# A minibinder along the strand edge of a pyrophosphatase

A phenylalanine, next to last in its chain, offered an aromatic surface beside an exposed strand of our target, a nucleoside triphosphate pyrophosphatase from Campylobacteraceae. Every structure and binding effect here was computed, and none was measured.

The target: MIVLASSSASRAMILREYGVEFIQVSLDYDEEFDTNLPPAKYAMSIVNNKAKQFFDKFKNQYERVLFADSSVAACGKILGKATDEAHARYMLELQSGNLTSVYTAMKFISPNISIDMLSIASYKFAKFNSSHLDEYIASGLWKDKAGAMMIEGFNKIYIEQESGNKPTAMGLDIINLKAFL

The starting minibinder: EEEEESESVLEPLIRLVRRLLKESRGGPDELLMIVTDEDNEYEVRFSNDDGKVSIEIRIFRRRRRRRRR

Computed backbone of the complex, before any changes:
Amino acid sequence: MIVLASSSASRAMILREYGVEFIQVSLDYDEEFDTNLPPAKYAMSIVNNKAKQFFDKFKNQYERVLFADSSVAACGKILGKATDEAHARYMLELQSGNLTSVYTAMKFISPNISIDMLSIASYKFAKFNSSHLDEYIASGLWKDKAGAMMIEGFNKIYIEQESGNKPTAMGLDIINLKAFL
Amino acid sequence: EEEEESESVLEPLIRLVRRLLKESRGGPDELLMIVTDEDNEYEVRFSNDDGKVSIEIRIFRRRRRRRRR
Repeated sequence: MIVLASSSASRAMILREYGVEFIQVSLDYDEEFDTNLPPAKYAMSIVNNKAKQFFDKFKNQYERVLFADSSVAACGKILGKATDEAHARYMLELQSGNLTSVYTAMKFISPNISIDMLSIASYKFAKFNSSHLDEYIASGLWKDKAGAMMIEGFNKIYIEQESGNKPTAMGLDIINLKAFL
Repeated sequence: EEEEESESVLEPLIRLVRRLLKESRGGPDELLMIVTDEDNEYEVRFSNDDGKVSIEIRIFRRRRRRRRR
């Protein structure tokens, strides 16, 4: 029995889809961290901090615990959640015609093994149609999404090339992690 | 009977390597995985740089704490 130490519905759905038995036990994590770090280090730092907070709270109560965090990056910038429409547009224009990467950091702790893992999924997008972008911004569907990115929505039709696996882009590289669980 | 040493990490590690080779294609794609058990640390690095696939596996024997003299 694995504990998913994340409140993410997307990560829970991924585990269910791949036949992994789990329960969700999560905290209201303190995720304040230095945004000047490279994307990979940023993501790993958040995961390490989640693990520290989890075990400080629960001690030995859970033996097999999985942590994860994902960061979106384009044009050398970590793309957080948009603060307003202008910010969403700015971040989407960094993605338009460019490479966008999802850095998914994972940590699995168990009595027998521990795993630290970083997987990258990347998308080369065509230039976004300006009229379609205007509609997307007006829709508000970009809210609460890193980079204002909807890989299953607005961004989907612009994918010219992709690498890495879809679960990584959705928050958990279960394809490459499952054999160790 | 005698306790048998387990190589339980090697089997999933080999499966991981096979998957990475089978599903490698052009474009950037990176994975770093560090698996640690009682005896060893296993590091897997995968990258795909414009169709040039690289997989590196390093295994480090974990040292016991040194006693002070």

That phenylalanine, target F180, met P12, L13 and L16 from the binder's helix and M33 and V35 from its first strand. Binder residues 30, 32, 34 and 36 made backbone hydrogen bonds with target I120, L118, D116 and S114. All mutations were in the binder, and any residue numbered above 69 belongs to the target.

## The helix and the paired strand

The first design, L20→N, L32→W and V35→T, was predicted to bind far worse than the start, our running best. N20 hydrogen-bonded to N176, and W32 lay against target M44, D116 and L118. T35 bonded to the S114 backbone but gave up valine's contact with F180. The added contacts may not have repaid the loss of two nonpolar side chains.

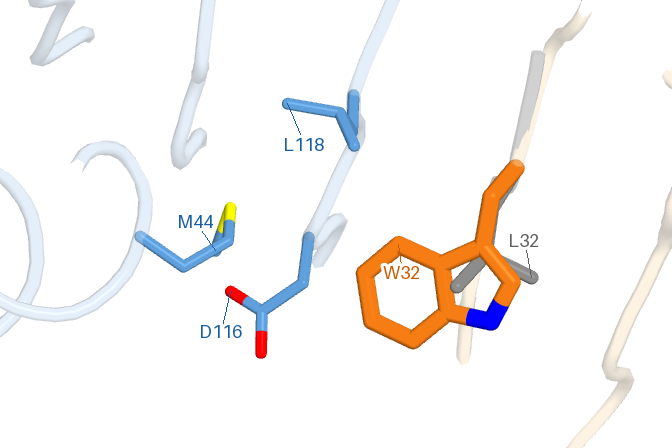
L32→W beside target M44, D116 and L118, with the old side chain gray, the new one orange and target residues blue. Here and below, any dashes link polar atoms that lie close in one sampled model; the text follows the consensus of the predictions, so the two can differ.

Had V9→E, L20→A and T36→S been adopted, the expected hold would have been far weaker. V9 had grazed I113 and F180, L20 had grazed N176, and T36 had paired with S114. The variant could not be placed reliably, so a penalty for charge near nonpolar residues was only a guess.

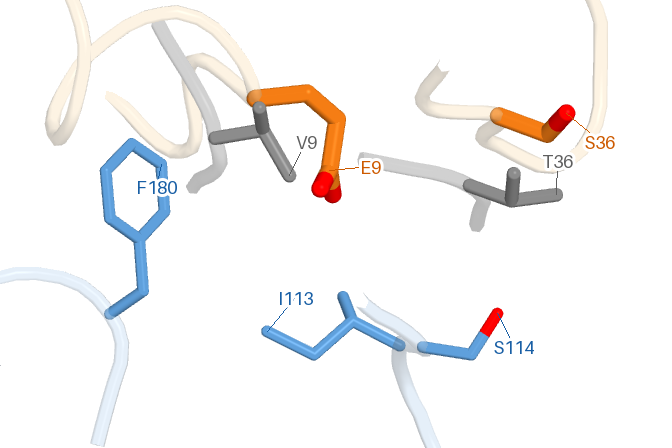
T36→S and V9→E, overlaid on the earlier pose, near target I113, S114 and F180.

For L16→Y, G27→N and D29→Y, predicted binding was much lower. Y16 added a hydrogen bond to N176, while loop residues 27 and 29 shifted from S163 toward G164. However, P12 left A179 and F180, and E30 lost its backbone bond to I120, suggesting that the larger side chains had unseated the binder.

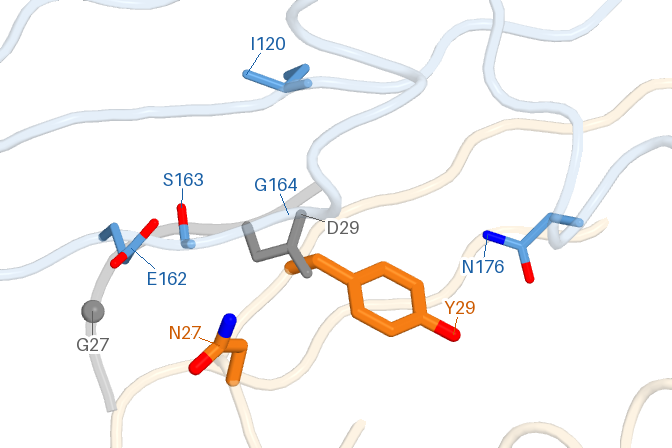
D29→Y and G27→N near target I120, S163 and G164.

Against the running best, L13→K, L20→T and L32→F came out far worse in prediction. The leucines had respectively covered F180, brushed N176 and paired with L118. No dependable arrangement emerged, though lysine would plausibly be a poor substitute against the ring.

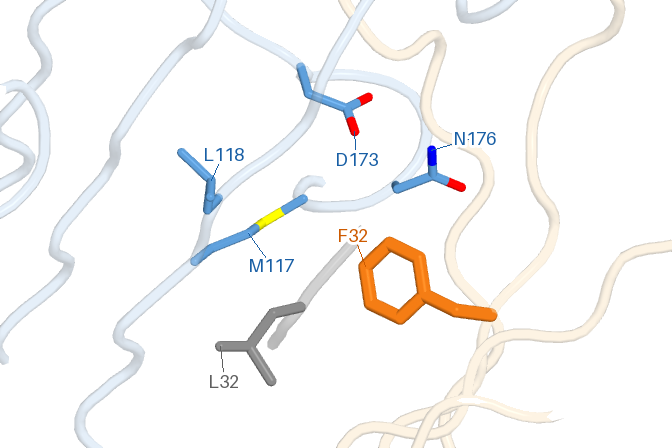
L32→F, overlaid on the earlier pose, near target M117 and L118.

With L13→W, E30→W and L31→N, the modelled grip would have loosened greatly. The original residues had touched F180, I120, and the pair M117 and N176, but their replacements could not be located with confidence. Crowding by tryptophan and lost nonpolar packing at 31 were both possible causes.

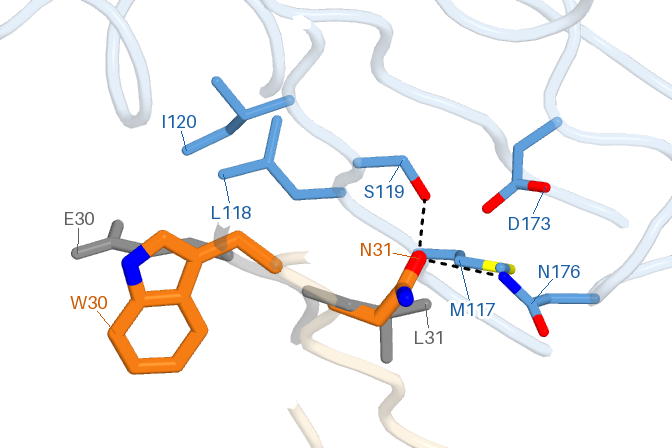
L31→N and E30→W near target M117, I120 and N176.

For R15→K, R19→E and L20→D, all in the helix, computed binding fell sharply. K15 just reached A179, E19 lost arginine's light touch on I175 and N176, and D20 still only skimmed N176. Such faint contacts explained little, although the swing toward negative charge may have mattered.

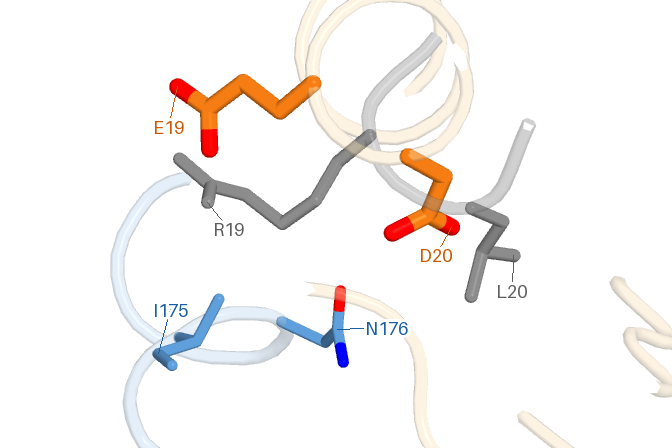
R19→E and L20→D beside target I175 and N176.

G27→Q, M33→Q and D37→I gave a far worse prediction than the running best. M33 had rested on M117 and F180, whereas the two loop residues had hardly met the target. A polar amide might suit that greasy patch poorly, but there was no trustworthy pose to check.

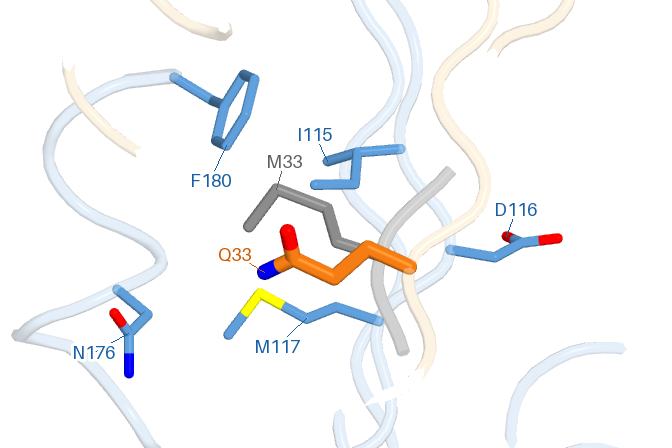
M33→Q near target I115, M117 and F180.

With P12→K, G27→P and M33→L, the target was expected to be held more tightly, and this design became the running best. K12 kept proline's contacts with A179 and F180 and added a hydrogen bond to the A179 backbone. P27 settled against Q161 and E162, where glycine had merely brushed S163, and L33 retained M117 and F180. Lysine may have suited the carbonyls at the target helix's end, and proline may have steadied the loop, but neither was tested alone.

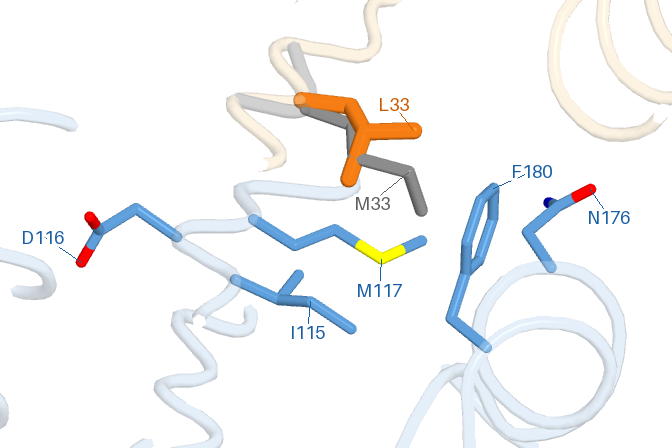
M33→L near target I115, M117 and F180.

## The loop and the start of the strand

For K12→A, P28→D and D29→W, predicted binding was far lower than for this new running best. A12 still touched F180 but lost A179, hydrogen bond included. D28 added a backbone bond to S122, and W29 leaned more fully on S163 and G164. Losing lysine's reach or proline's stiffness may have outweighed those gains.

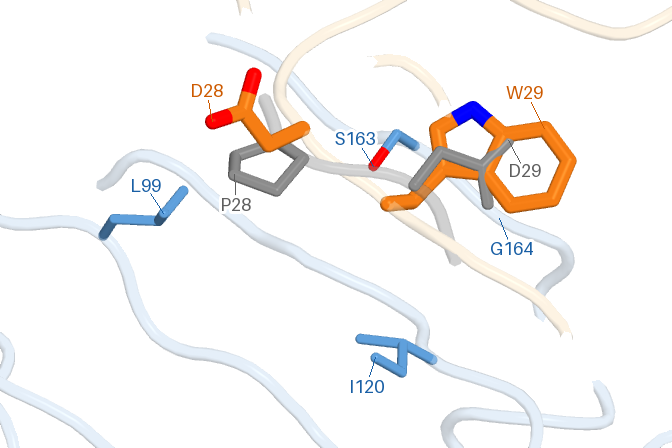
D29→W and P28→D near target L99, I120, S163 and G164.

E30→M, L32→M and L33→M were computed to be about equivalent to the running best and were not kept. Positions 30 and 32 still paired with I120 and L118, and 33 still met M117 and F180. Backbone bonds need no particular side chain, which probably explained some of this tolerance.

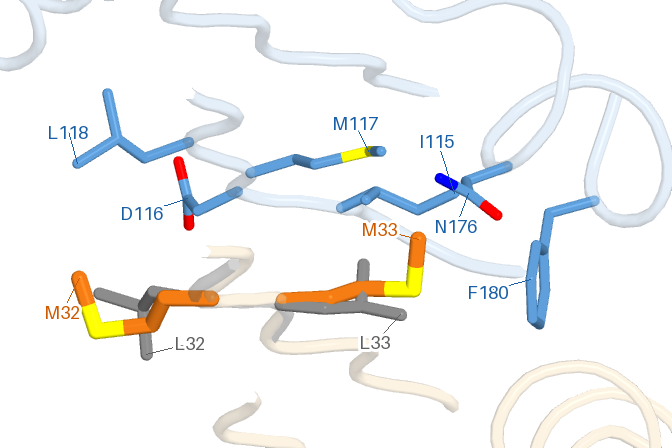
L33→M and L32→M beside target M117, L118 and F180.

Had P27→S, L31→V and I34→W been adopted, the predicted hold would have weakened. S27 lost Q161 and E162, and the shorter V31 scarcely reached N176, on which leucine had rested. W34 added packing against D116, but V35 left F180. Position 31 may have been underfilled.

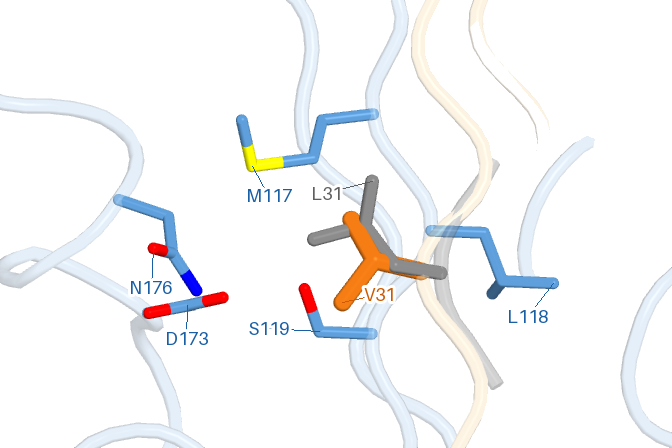
L31→V near target M117, S119 and N176.

For K12→V, R19→Q and P27→T, modelled binding was roughly steady, and the running best stayed. V12 kept the packing on A179 and F180 without the hydrogen bond, Q19 lost arginine's bonds to I175 and N176, and T27 left Q161 and E162. New backbone bonds, from G26 to N165 and N176 and from D29 to I120, may have compensated.

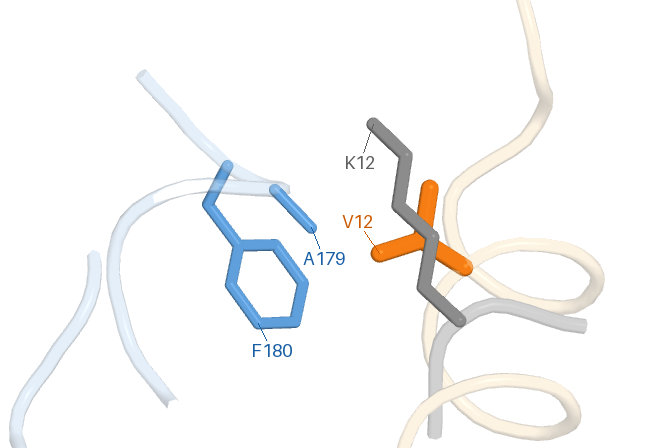
K12→V beside target A179 and F180.

L16→I, L31→F and R65→A were predicted to bind far better than the running best, and all were carried forward. Both leucines had been resting on N176. Now I16 also reached F180, and F31 spread across M117 and S119 as well, while position 65 stayed off the interface. Binder E23 gained G164 and N165, and R25 bonded to Y123, although L13 left F180 and E30 lost its bond to I120. A ring plausibly filled the space between the target's strand and helix better than leucine, valine or asparagine, but its share of the gain was not isolated.

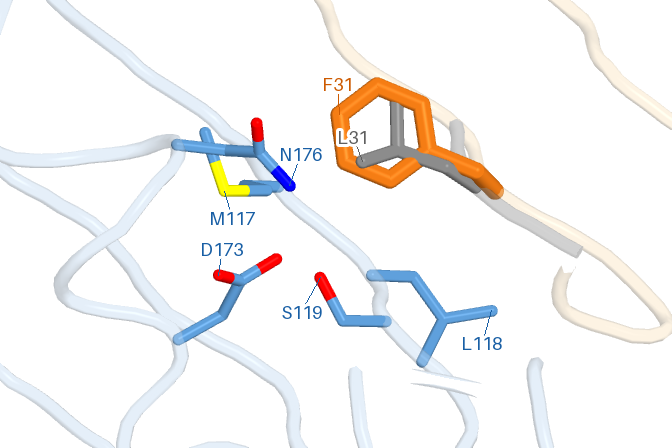
L31→F near target M117, S119 and N176.

## The rim and the outer surface

With E3→D, D37→L and I55→V, the expected hold would have been weaker. L37 lay against I113, which aspartate had only grazed, and the other two positions made no lasting contact. Yet R19 lost its bond to I175, and E23 left G164 and N165. Those distant losses may have cost more than L37 and some new P27 contacts supplied.

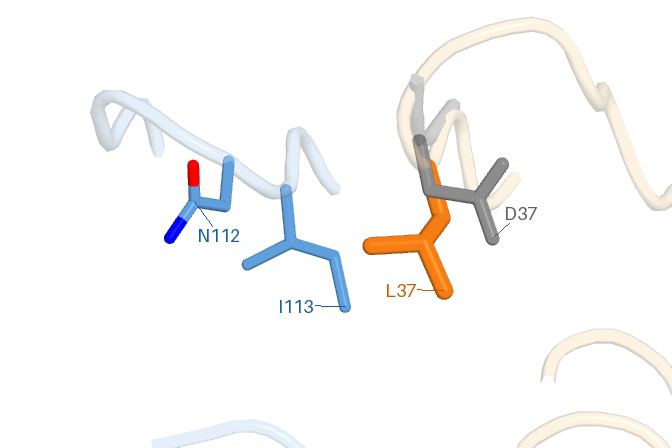
D37→L beside target N112 and I113.

For E11→R, P28→D and R66→K, computed binding was lower. Positions 11 and 66 stayed clear of the target. Where proline had made only glancing contacts, D28 touched L99 and bonded through its backbone to S122. The same R19 and E23 contacts vanished, perhaps because the loop had shifted.

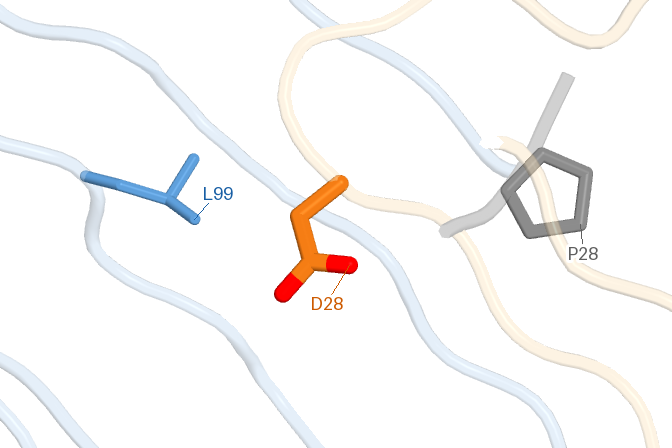
P28→D near target L99, with the old binder overlaid on the new pose.

L21→T, P28→D and S54→T fared worse in prediction than the running best. Positions 21 and 54 had no stable target contact before or after, and D28 only skimmed L99 and S122. P27 and D29 gained contacts, but E23 lost its packing and R25 its bond to Y123. Every design containing P28→D had declined, suggesting a structural role for that proline, though other mutations always came along.

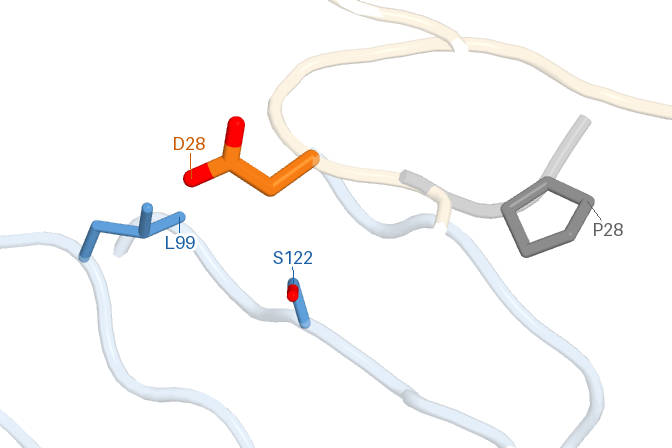
P28→D near target L99 and S122, with the old binder overlaid on the new pose.

Had I55→V, F60→R and R63→P been adopted, the target would have been held about equally tightly in the model, so the running best stood. None of these positions, in the third strand and tail, engaged the target before or after.

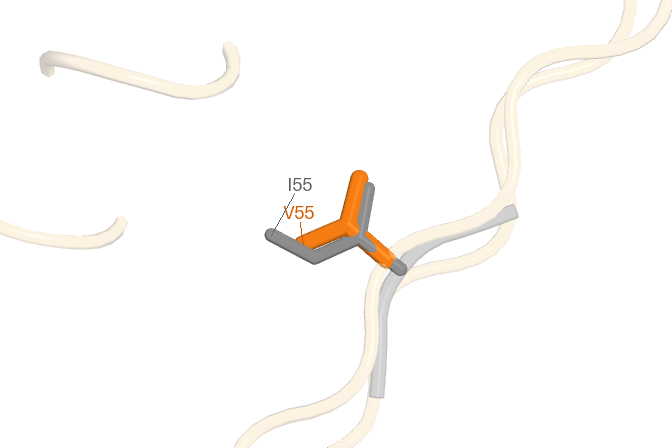
I55→V, with no target residue close enough to be drawn.

## The whole interface

The best design overall carried P12→K, L16→I, G27→P, L31→F, M33→L and R65→A. It had a confidently modelled interface and was predicted to bind far better than the start.

Its sequence: EEEEESESVLEKLIRIVRRLLKESRGPPDEFLLIVTDEDNEYEVRFSNDDGKVSIEIRIFRRRRARRRR

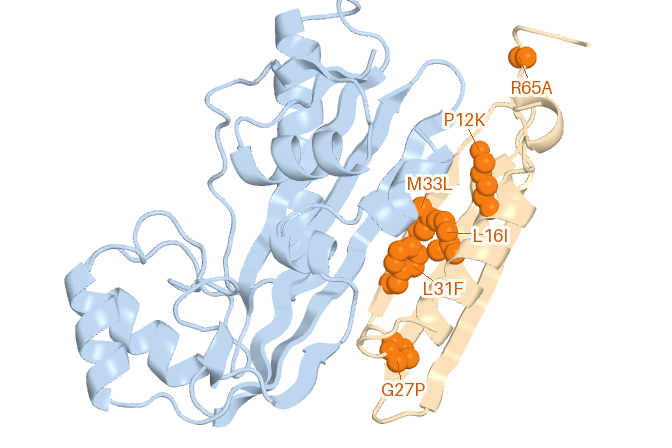
The final complex, with the target pale blue, the binder pale orange and side chains that differ from the start as orange spheres.

So what did this target want? The predictions favored a strand pairing through binder positions 32, 34 and 36 with target L118, D116 and S114. They favored nonpolar packing around F180, from isoleucine at 16, leucine or methionine at 33, valine at 35, and lysine or valine at 12, together with phenylalanine at 31 against M117. At the rim, they favored keeping prolines at 27 and 28, R19 bonded to I175 and N176, E23 against G164 and N165, and R25 reaching Y123 and forming a salt bridge with E162.

Because mutations came in groups, the warnings were tentative. The predictions argued against polar replacements at 13, 31, 33 and 35, a small side chain at 31, aspartate at 28, and giving up the leucine at 20.